# Interface mutations in a minibinder for holo-[acyl-carrier-protein] synthase

The target is holo-[acyl-carrier-protein] synthase from Candidatus Woesebacteria bacterium RBG_13_34_9, of the enzyme family that attaches phosphopantetheine to acyl carrier protein. Its binding site consists mainly of β-strands, bordered by helix and loop residues. The binder has 67 residues, arranged as two helices joined by a loop.

Target sequence: MQIKIGVDIVYIPKFERSIKRGGKSFLRRIFNESELKSLDIFHLAGIFAVKEAIMKTSLVPTGEWKIIEVKYKKSGKPFIALSNTLLLKIQNVDVSISHDGEYALASALVIFKNKAS

Starting binder sequence: QIDKELFLILAEFLRELRKELLEEVRELRRRGEGGDDDEEELQEYVEEMDEEAQKEVDKIVKEFENQ

In silico complex, binder last:
């Protein structure tokens, strides 16, 4: 059984400057269309933090932002949508997002299947 | 059974780690609001917190995998 954990902290003013510099092409490179229904910067920073945390687990290749789709349960809890191919590799995945002031925090816990890795 | 127990233990560890990071973030927020540090300094502290937190989780995972 292989365990991977990623954590990430986003300083939102820095993230906002990256959006201003890169414009719509920056947004489209990182976010899926479903994630752009709201352009609230705190919301987008949380999604970005989750994607960075997932990349630190090596579940997806670095820079492949759009393979990860962040969704929310009715409770408000975030989860990630993954392809069937990736789902076959994992036993469990958990993500979380927290916000405080100008900061977003995310964590990702991935447990890979013993036989699939 | 063991997989569920390990998942719950690690989820609780991450919850405690996030609580600690949020306390550090509150300090950065206070320093930024007080004018003690500029945005570049705050970004540097965030990068340091990121790096140290990731080192800590990598160490814990390695210890579990060596058991």
């Amino acid at each position: 059984m292989q365990i991977k954990i990623g954590v990430d902290i986003v300083y939102i003013p820095k993230f906002e400057r990256s959006i201003k510099r890169g414009g719509k092409s920056f947004l489209r490179r990182i976010f899926n269309e479903s994630e752009l229904k709201s352009l609230d910067i705190f919301h987008l920073a949380g999604i970005f933090a989750v994607k960075e945390a997932i990349m630190k687990t090596s579940l997806v290749p670095t820079g492949e932002w759009k393979i990860i789709e962040v969704k929310y349960k009715k409770s408000g809890k975030p989860f990630i949508a993954l392809s069937n191919t990736l789902l076959l590799k994992i036993q469990n995945v958990d993500v979380s997002i927290s916000h405080d002031g100008e900061y977003a925090l995310a964590s990702a816990l991935v447990i890979f299947k013993n036989k699939a890795s | 059974q063991i997989d569920k127990e390990l998942f719950l233990i690690l989820a609780e560890f991450l919850r405690e780690l996030r609580k600690e990071l949020l306390e550090e973030v509150r300090e950065l927020r206070r320093r930024g609001e007080g004018g003690d540090d500029d945005e570049e300094e705050l970004q540097e502290y965030v990068e340091e917190m990121d790096e140290e937190a990731q080192k800590e989780v990598d160490k814990i995972v390695k210890e579990f995998e060596n058991q």

Every structure and every statement about binding here comes from computation, not measurement. All mutations are in the binder. Each mutant is built from and compared with the reference, the best design so far, which at first is the starting binder.

## Helix 2 along the target's first strand

Q54N is a probable impairment to binding. In helix 2, binder Q54 hydrogen-bonds to the backbone of target I5 and V7 and packs against target V7 and K56. Asparagine keeps only the bond to I5, and the binder shifts, trading several contacts elsewhere. The same amide on a side chain one methylene shorter probably cannot reach as well along the strand.

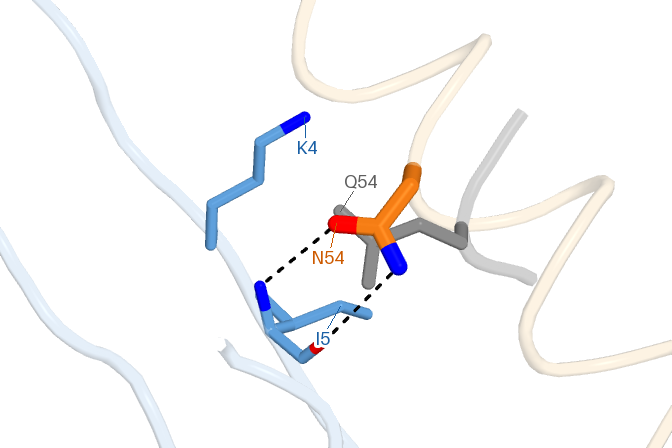
Q54N near target K4 and I5, with the old binder laid onto the new pose, the old side chain gray, the new one orange and target residues blue. Only one of the repeated predictions is pictured each time, with dashes for its possible hydrogen bonds; the description keeps to bonds found in a majority of the models.

## Helix 1 and its flanking contacts

For the L14F mutant, predicted affinity falls steeply relative to the reference. Binder L14, midway along helix 1, packs against target I5 and S107, whereas the phenylalanine mutant cannot be placed on the target with confidence. A rigid aromatic ring may be too bulky for the space between helix and sheet.

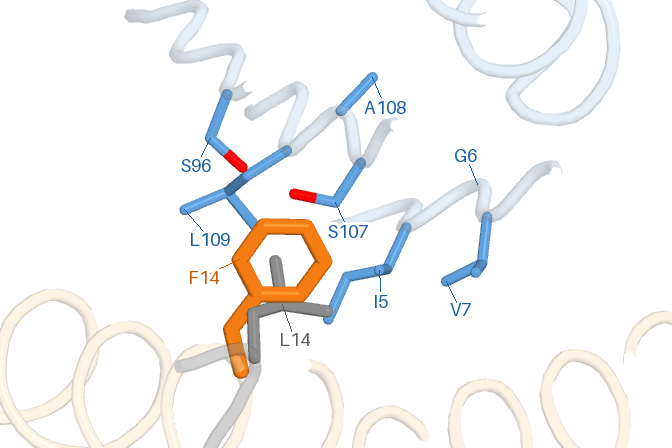
L14F among target I5, V7, S107 and L109.

R18K/R26K brings a large predicted loss in complex formation. In helix 1, binder R18 hydrogen-bonds to target S96 and S107, and binder R26 forms a salt bridge with target D100. With two lysines, no reliable binding mode emerges. Lysine retains the charge but lacks the reach and the broad hydrogen-bonding surface of arginine, which could matter at either position or both.

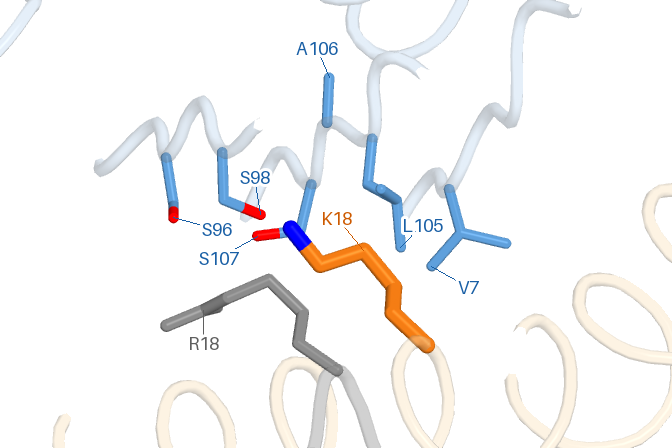
R18K facing target S96, S98, L105 and S107.

With L22I/E65D, modelled binding worsens greatly. Binder L22 in helix 1 rests on target S98 and L105, while binder E65, at the end of helix 2, hydrogen-bonds to the backbone of target I3. The mutant's placement is uncertain. Isoleucine moves a branch nearer the helix backbone and aspartate shortens an acid, but their effects cannot be separated.

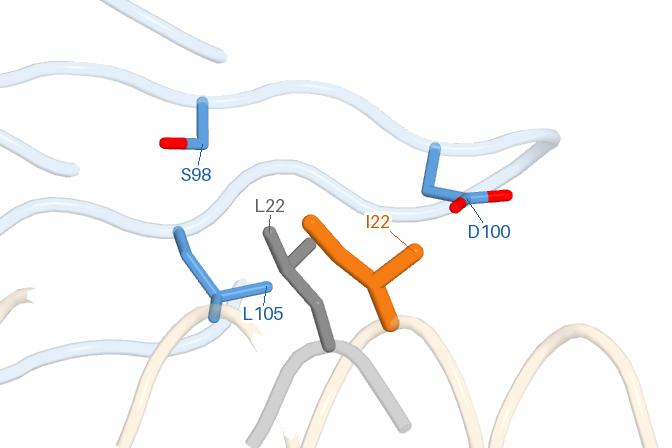
L22I beside target S98, D100 and L105, with the mutant laid onto the earlier design's pose.

F7M/V46A is a probable impairment, and a severe one. Binder F7, early in helix 1, covers target N92, D94, L109 and I111; binder V46 in helix 2 touches target I9 and Y103. No convincing complex is obtained for the mutant. Removing a flat ring and trimming a valine plausibly weakens hydrophobic packing, although either mutation might account for the result.

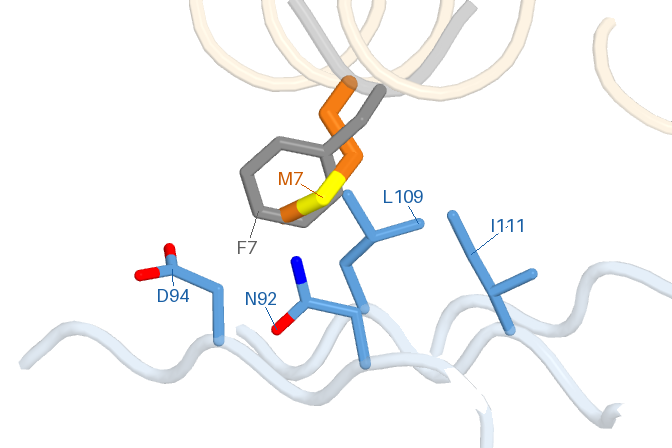
F7M near target N92, D94, L109 and I111.

The expected affinity of L6F/E39D lies far below that of the reference. In helix 1, binder L6 touches target M1 and I3, and phenylalanine retains only I3. In helix 2, aspartate preserves both the packing of binder E39 on target Y11 and its salt bridge with target R17, and adds a hydrogen bond to Y11. Binder L22 and L28 each lose a contact. These modest changes do not readily explain so large a drop, and the starting design remains the reference.

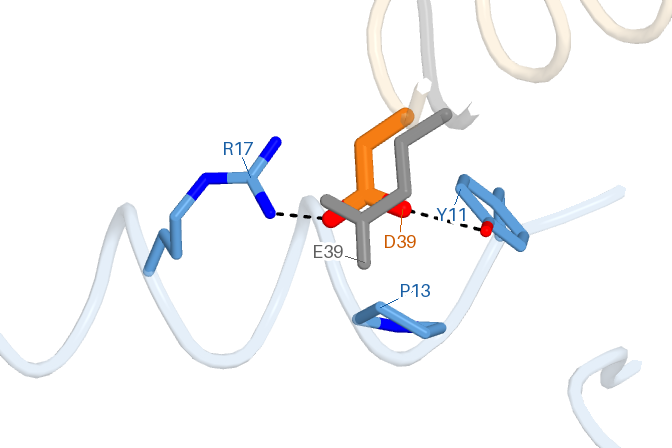
E39D beside target Y11, P13 and R17.

## The connecting loop and the middle of the interface

G35P yields a predicted gain in complex formation. Position 35 lies in the binder's connecting loop, where neither residue makes a lasting contact with the target. The binder nevertheless shifts: its I2, L17 and R18 gain packing on target I111, V7 and A106, respectively. Binder F7 leaves target N92 and I111, and R18 loses its bond to target S96. Proline restricts the backbone far more than glycine and may act by changing how the helices are presented. G35P is carried forward in the new reference.

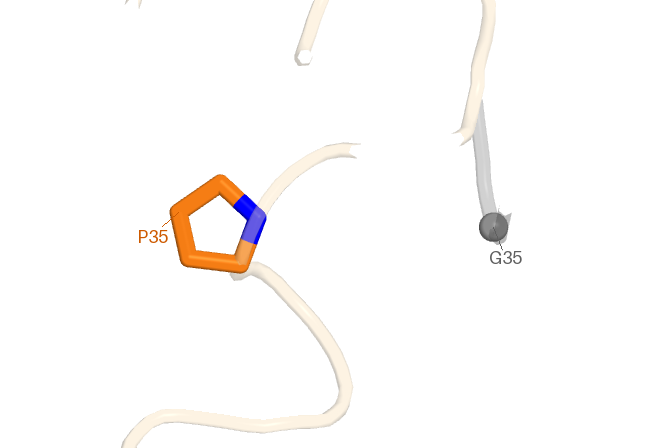
G35P, with the old binder laid onto the new pose and no target residue close enough to be drawn.

Under L14V/E39A, binding is predicted to worsen. Binder L14 now contacts target I5, S107 and L109, of which valine reaches only I5. Binder E39 packs on target K14, whereas alanine touches target Y11. Binder R18 also loses packing on target A106 and S107, though it regains its bond to S96. Together with L14F, this suggests that leucine is about the right size, but the removal of the acid at position 39 may contribute.

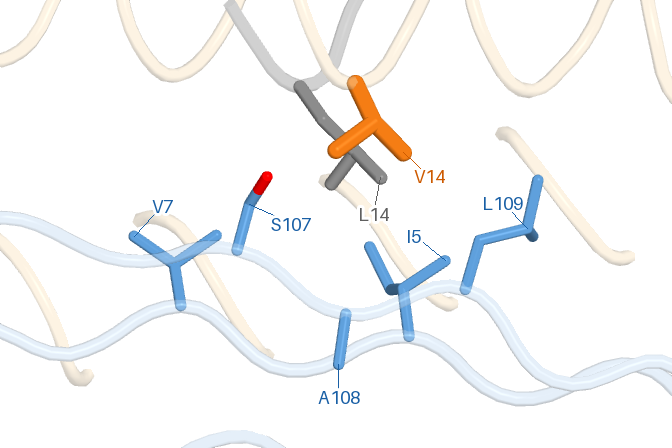
L14V among target I5, V7, S107 and L109.

R18V/R29G probably impairs binding severely. In the reference, binder R18 hydrogen-bonds to target S98 and S107 and lies across target L105, A106 and S107. Binder R29, late in helix 1, packs on target Y11 and hydrogen-bonds to target Y103. The mutant has no dependable docked position. Neither new side chain can supply those bonds, and glycine may also loosen the helix, so the cause is not confined to one site.

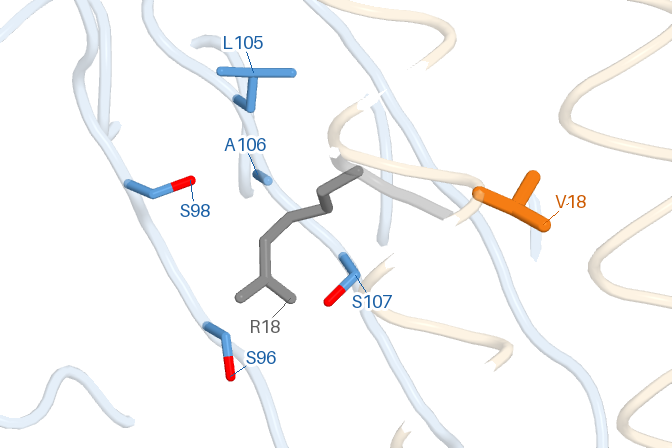
R18V facing target S96, S98, L105 and S107, with the mutant laid onto the earlier design's pose.

For L21I, predicted affinity stays about level. Binder L21 in helix 1 packs on target V7 and I9. Isoleucine touches target L105 instead, while binder V46 picks up the contact with I9. One set of hydrophobic contacts appears to compensate for another, and the reference keeps its leucine.

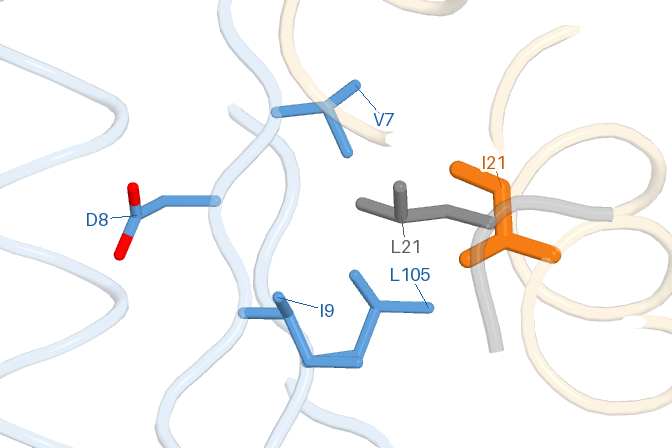
L21I among target V7, D8, I9 and L105.

The modelled consequence of L6A/R18W is a large loss in complex formation. Binder L6 only grazes target I3 in the reference, whereas binder R18 makes its hydrogen bonds and packing across the sheet. The mutant's position on the target is unresolved. A bulky, uncharged indole seems a poor substitute for arginine among the target's serines, although, as in the other R18 mutants, a second mutation prevents firm attribution.

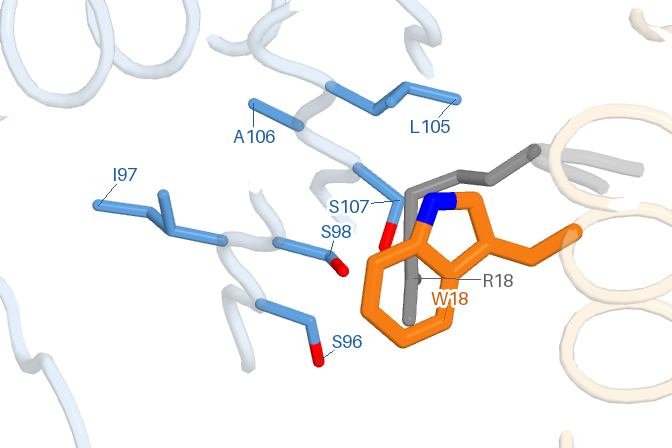
R18W facing target S96, S98, L105 and S107.

With V25I, expected binding worsens sharply. Binder V25 in helix 1 sits against target I9 and Y103. Isoleucine keeps Y103 but exchanges I9 for target L105; elsewhere, binder R29 loses target Y11 and binder F7 regains target I111. The extra carbon may disturb a close fit, though the contacts alone hardly account for the size of the effect.

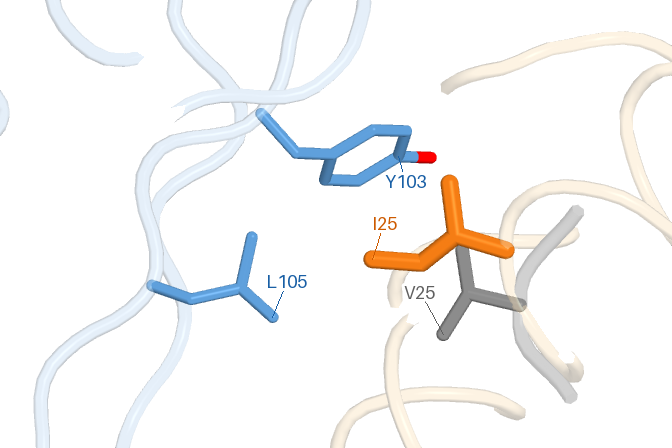
V25I beside target Y103 and L105, with the old binder laid onto the new pose.

## The strand edge and surrounding helix positions

Q54Y is a probable impairment of large size. Binder Q54 now hydrogen-bonds to the backbone of target I3 and I5 and packs on target K4 and I5. With tyrosine, the complex cannot be modelled confidently. Considered alongside Q54N, this suggests that the strand needs an amide at the right distance: asparagine has the group without the length, and tyrosine has bulk without the amide.

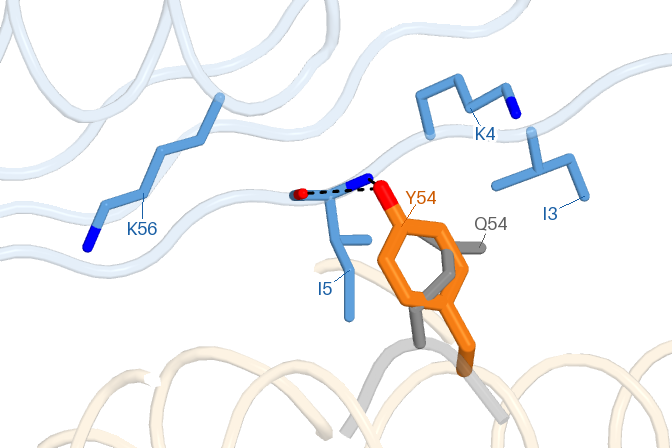
Q54Y near target I3, K4, I5 and K56.

For the L42I/D50H mutant, predicted affinity rises. Both positions are in helix 2, and position 42 has no persistent target contact before or after. Binder D50 packs on target V7 and hydrogen-bonds to its backbone; histidine instead bonds to the backbone of target I5 and packs on target I5, G6 and K56. Binder Q1 gains a backbone hydrogen bond to target Q91 and binder L21 reaches target D8, while binder Q54 loses its packing on I5. The imidazole, which offers both a polar edge and a flat face, is a plausible cause, but an indirect effect of L42I cannot be excluded. Both mutations join G35P in the reference.

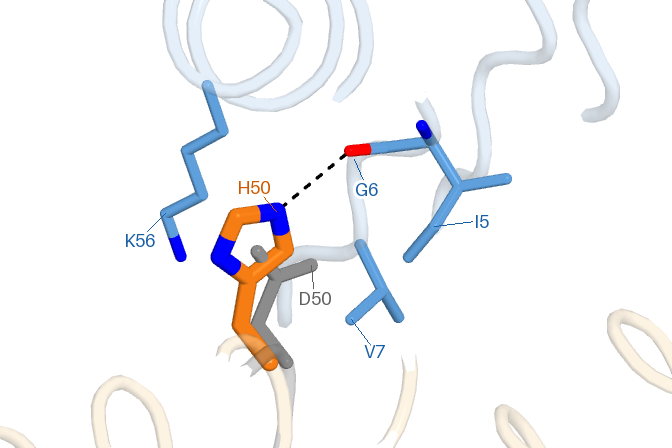
D50H beside target I5, G6, V7 and K56.

L17F brings a predicted loss in complex formation. Leucine and phenylalanine at this helix 1 position both pack on target V7, but the neighbouring binder R18 loses its packing on target A106 and S107, and binder L14 moves from S107 to target L109. The larger ring may unsettle the helix on the sheet, a cost apparently not repaid by new hydrogen bonds from binder R18 to target S96 and binder R29 to target Y103.

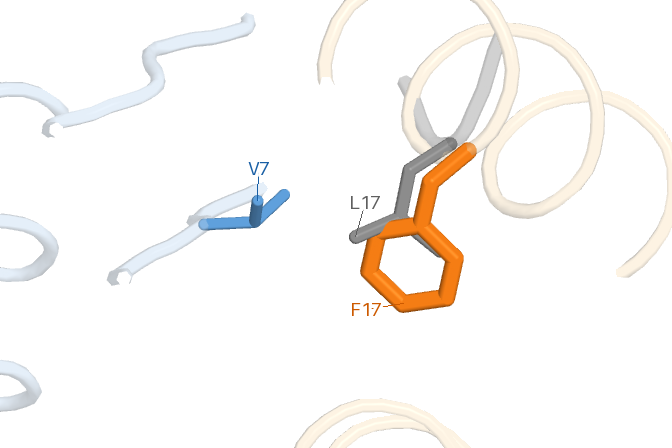
L17F beside target V7.

With E41I, modelled binding holds roughly steady. Neither residue at this helix 2 position engages the target consistently, and the only added contact is between binder L14 and target L109. The hydrophobic side chain seems to have no target surface to cover, and the mutation is not retained.

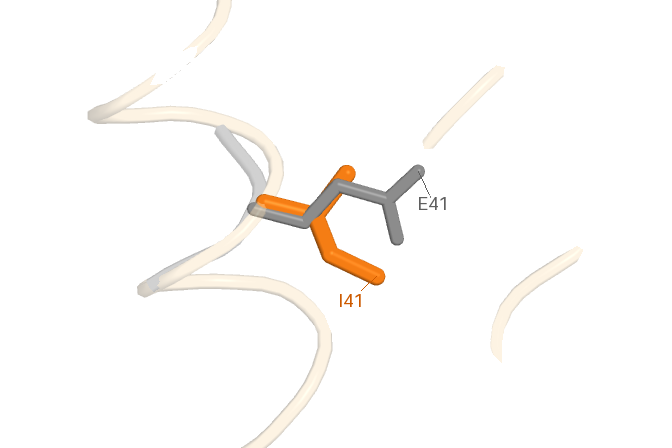
E41I, with no target residue close enough to be drawn.

K55A is a probable wash for binding. Although it adjoins binder Q54 in helix 2, position 55 has no regular target contact as lysine or alanine. Binder L14 and V57 gain contacts with target L109 and I3, while binder Q1 and I2 lose theirs with target Q91 and I111. The lysine appears dispensable, but its removal offers no advantage and the reference stands.

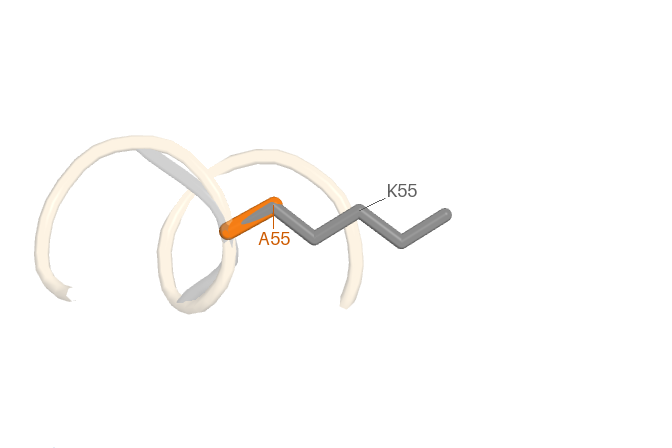
K55A, with no target residue near enough to appear.

## The resulting interface

The best design overall is G35P/L42I/D50H. Its interface is modelled with confidence, and it is predicted to bind far better than the starting binder.

Final binder sequence: QIDKELFLILAEFLRELRKELLEEVRELRRRGEGPDDDEEEIQEYVEEMHEEAQKEVDKIVKEFENQ

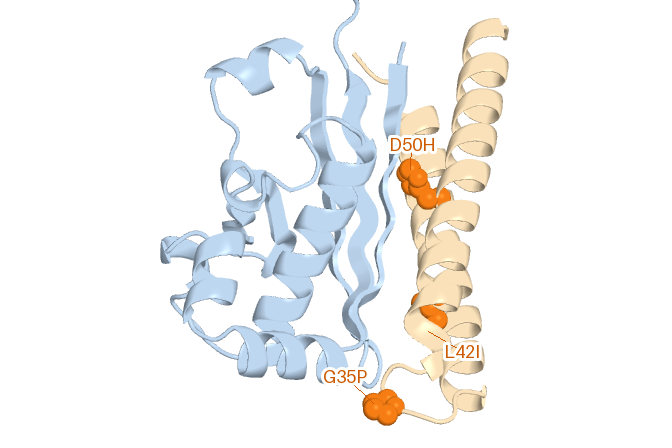
The final complex, with the target pale blue, the binder pale orange and the side chains that differ from the start as orange spheres.

The predictions favor a helix 1 that lays closely fitted hydrophobic side chains across the target's sheet. Binder F7 and L10 cover target L109, L14 meets target I5 and S107, L17 and L21 meet target V7, and V25 meets target I9 and Y103. Single mutations support leucine over phenylalanine at positions 14 and 17 and valine over isoleucine at 25, while position 21 accepts either leucine or isoleucine. Arginines supply the polar contacts, binder R18 with target S107 and binder R26 with target D100. Keeping them, along with binder F7, L22 and R29, is favored, although that evidence comes only from double mutants.

On helix 2, the predictions favor side chains that hydrogen-bond to the backbone of the target's first strand: glutamine at 54, histidine at 50 (tested only with isoleucine at 42), and glutamate at 65 (changed only with position 22). Binder V57 and V61 add packing on target I5 and I3. Proline is preferred at loop position 35, beside the salt bridge from binder D36 to target R17, while positions 41 and 55 tolerate the substitutions tried. The changes to avoid, on these predictions, are added bulk at binder positions 14, 17 and 25, a shorter or aromatic side chain at 54, and removal of the arginines that face the sheet.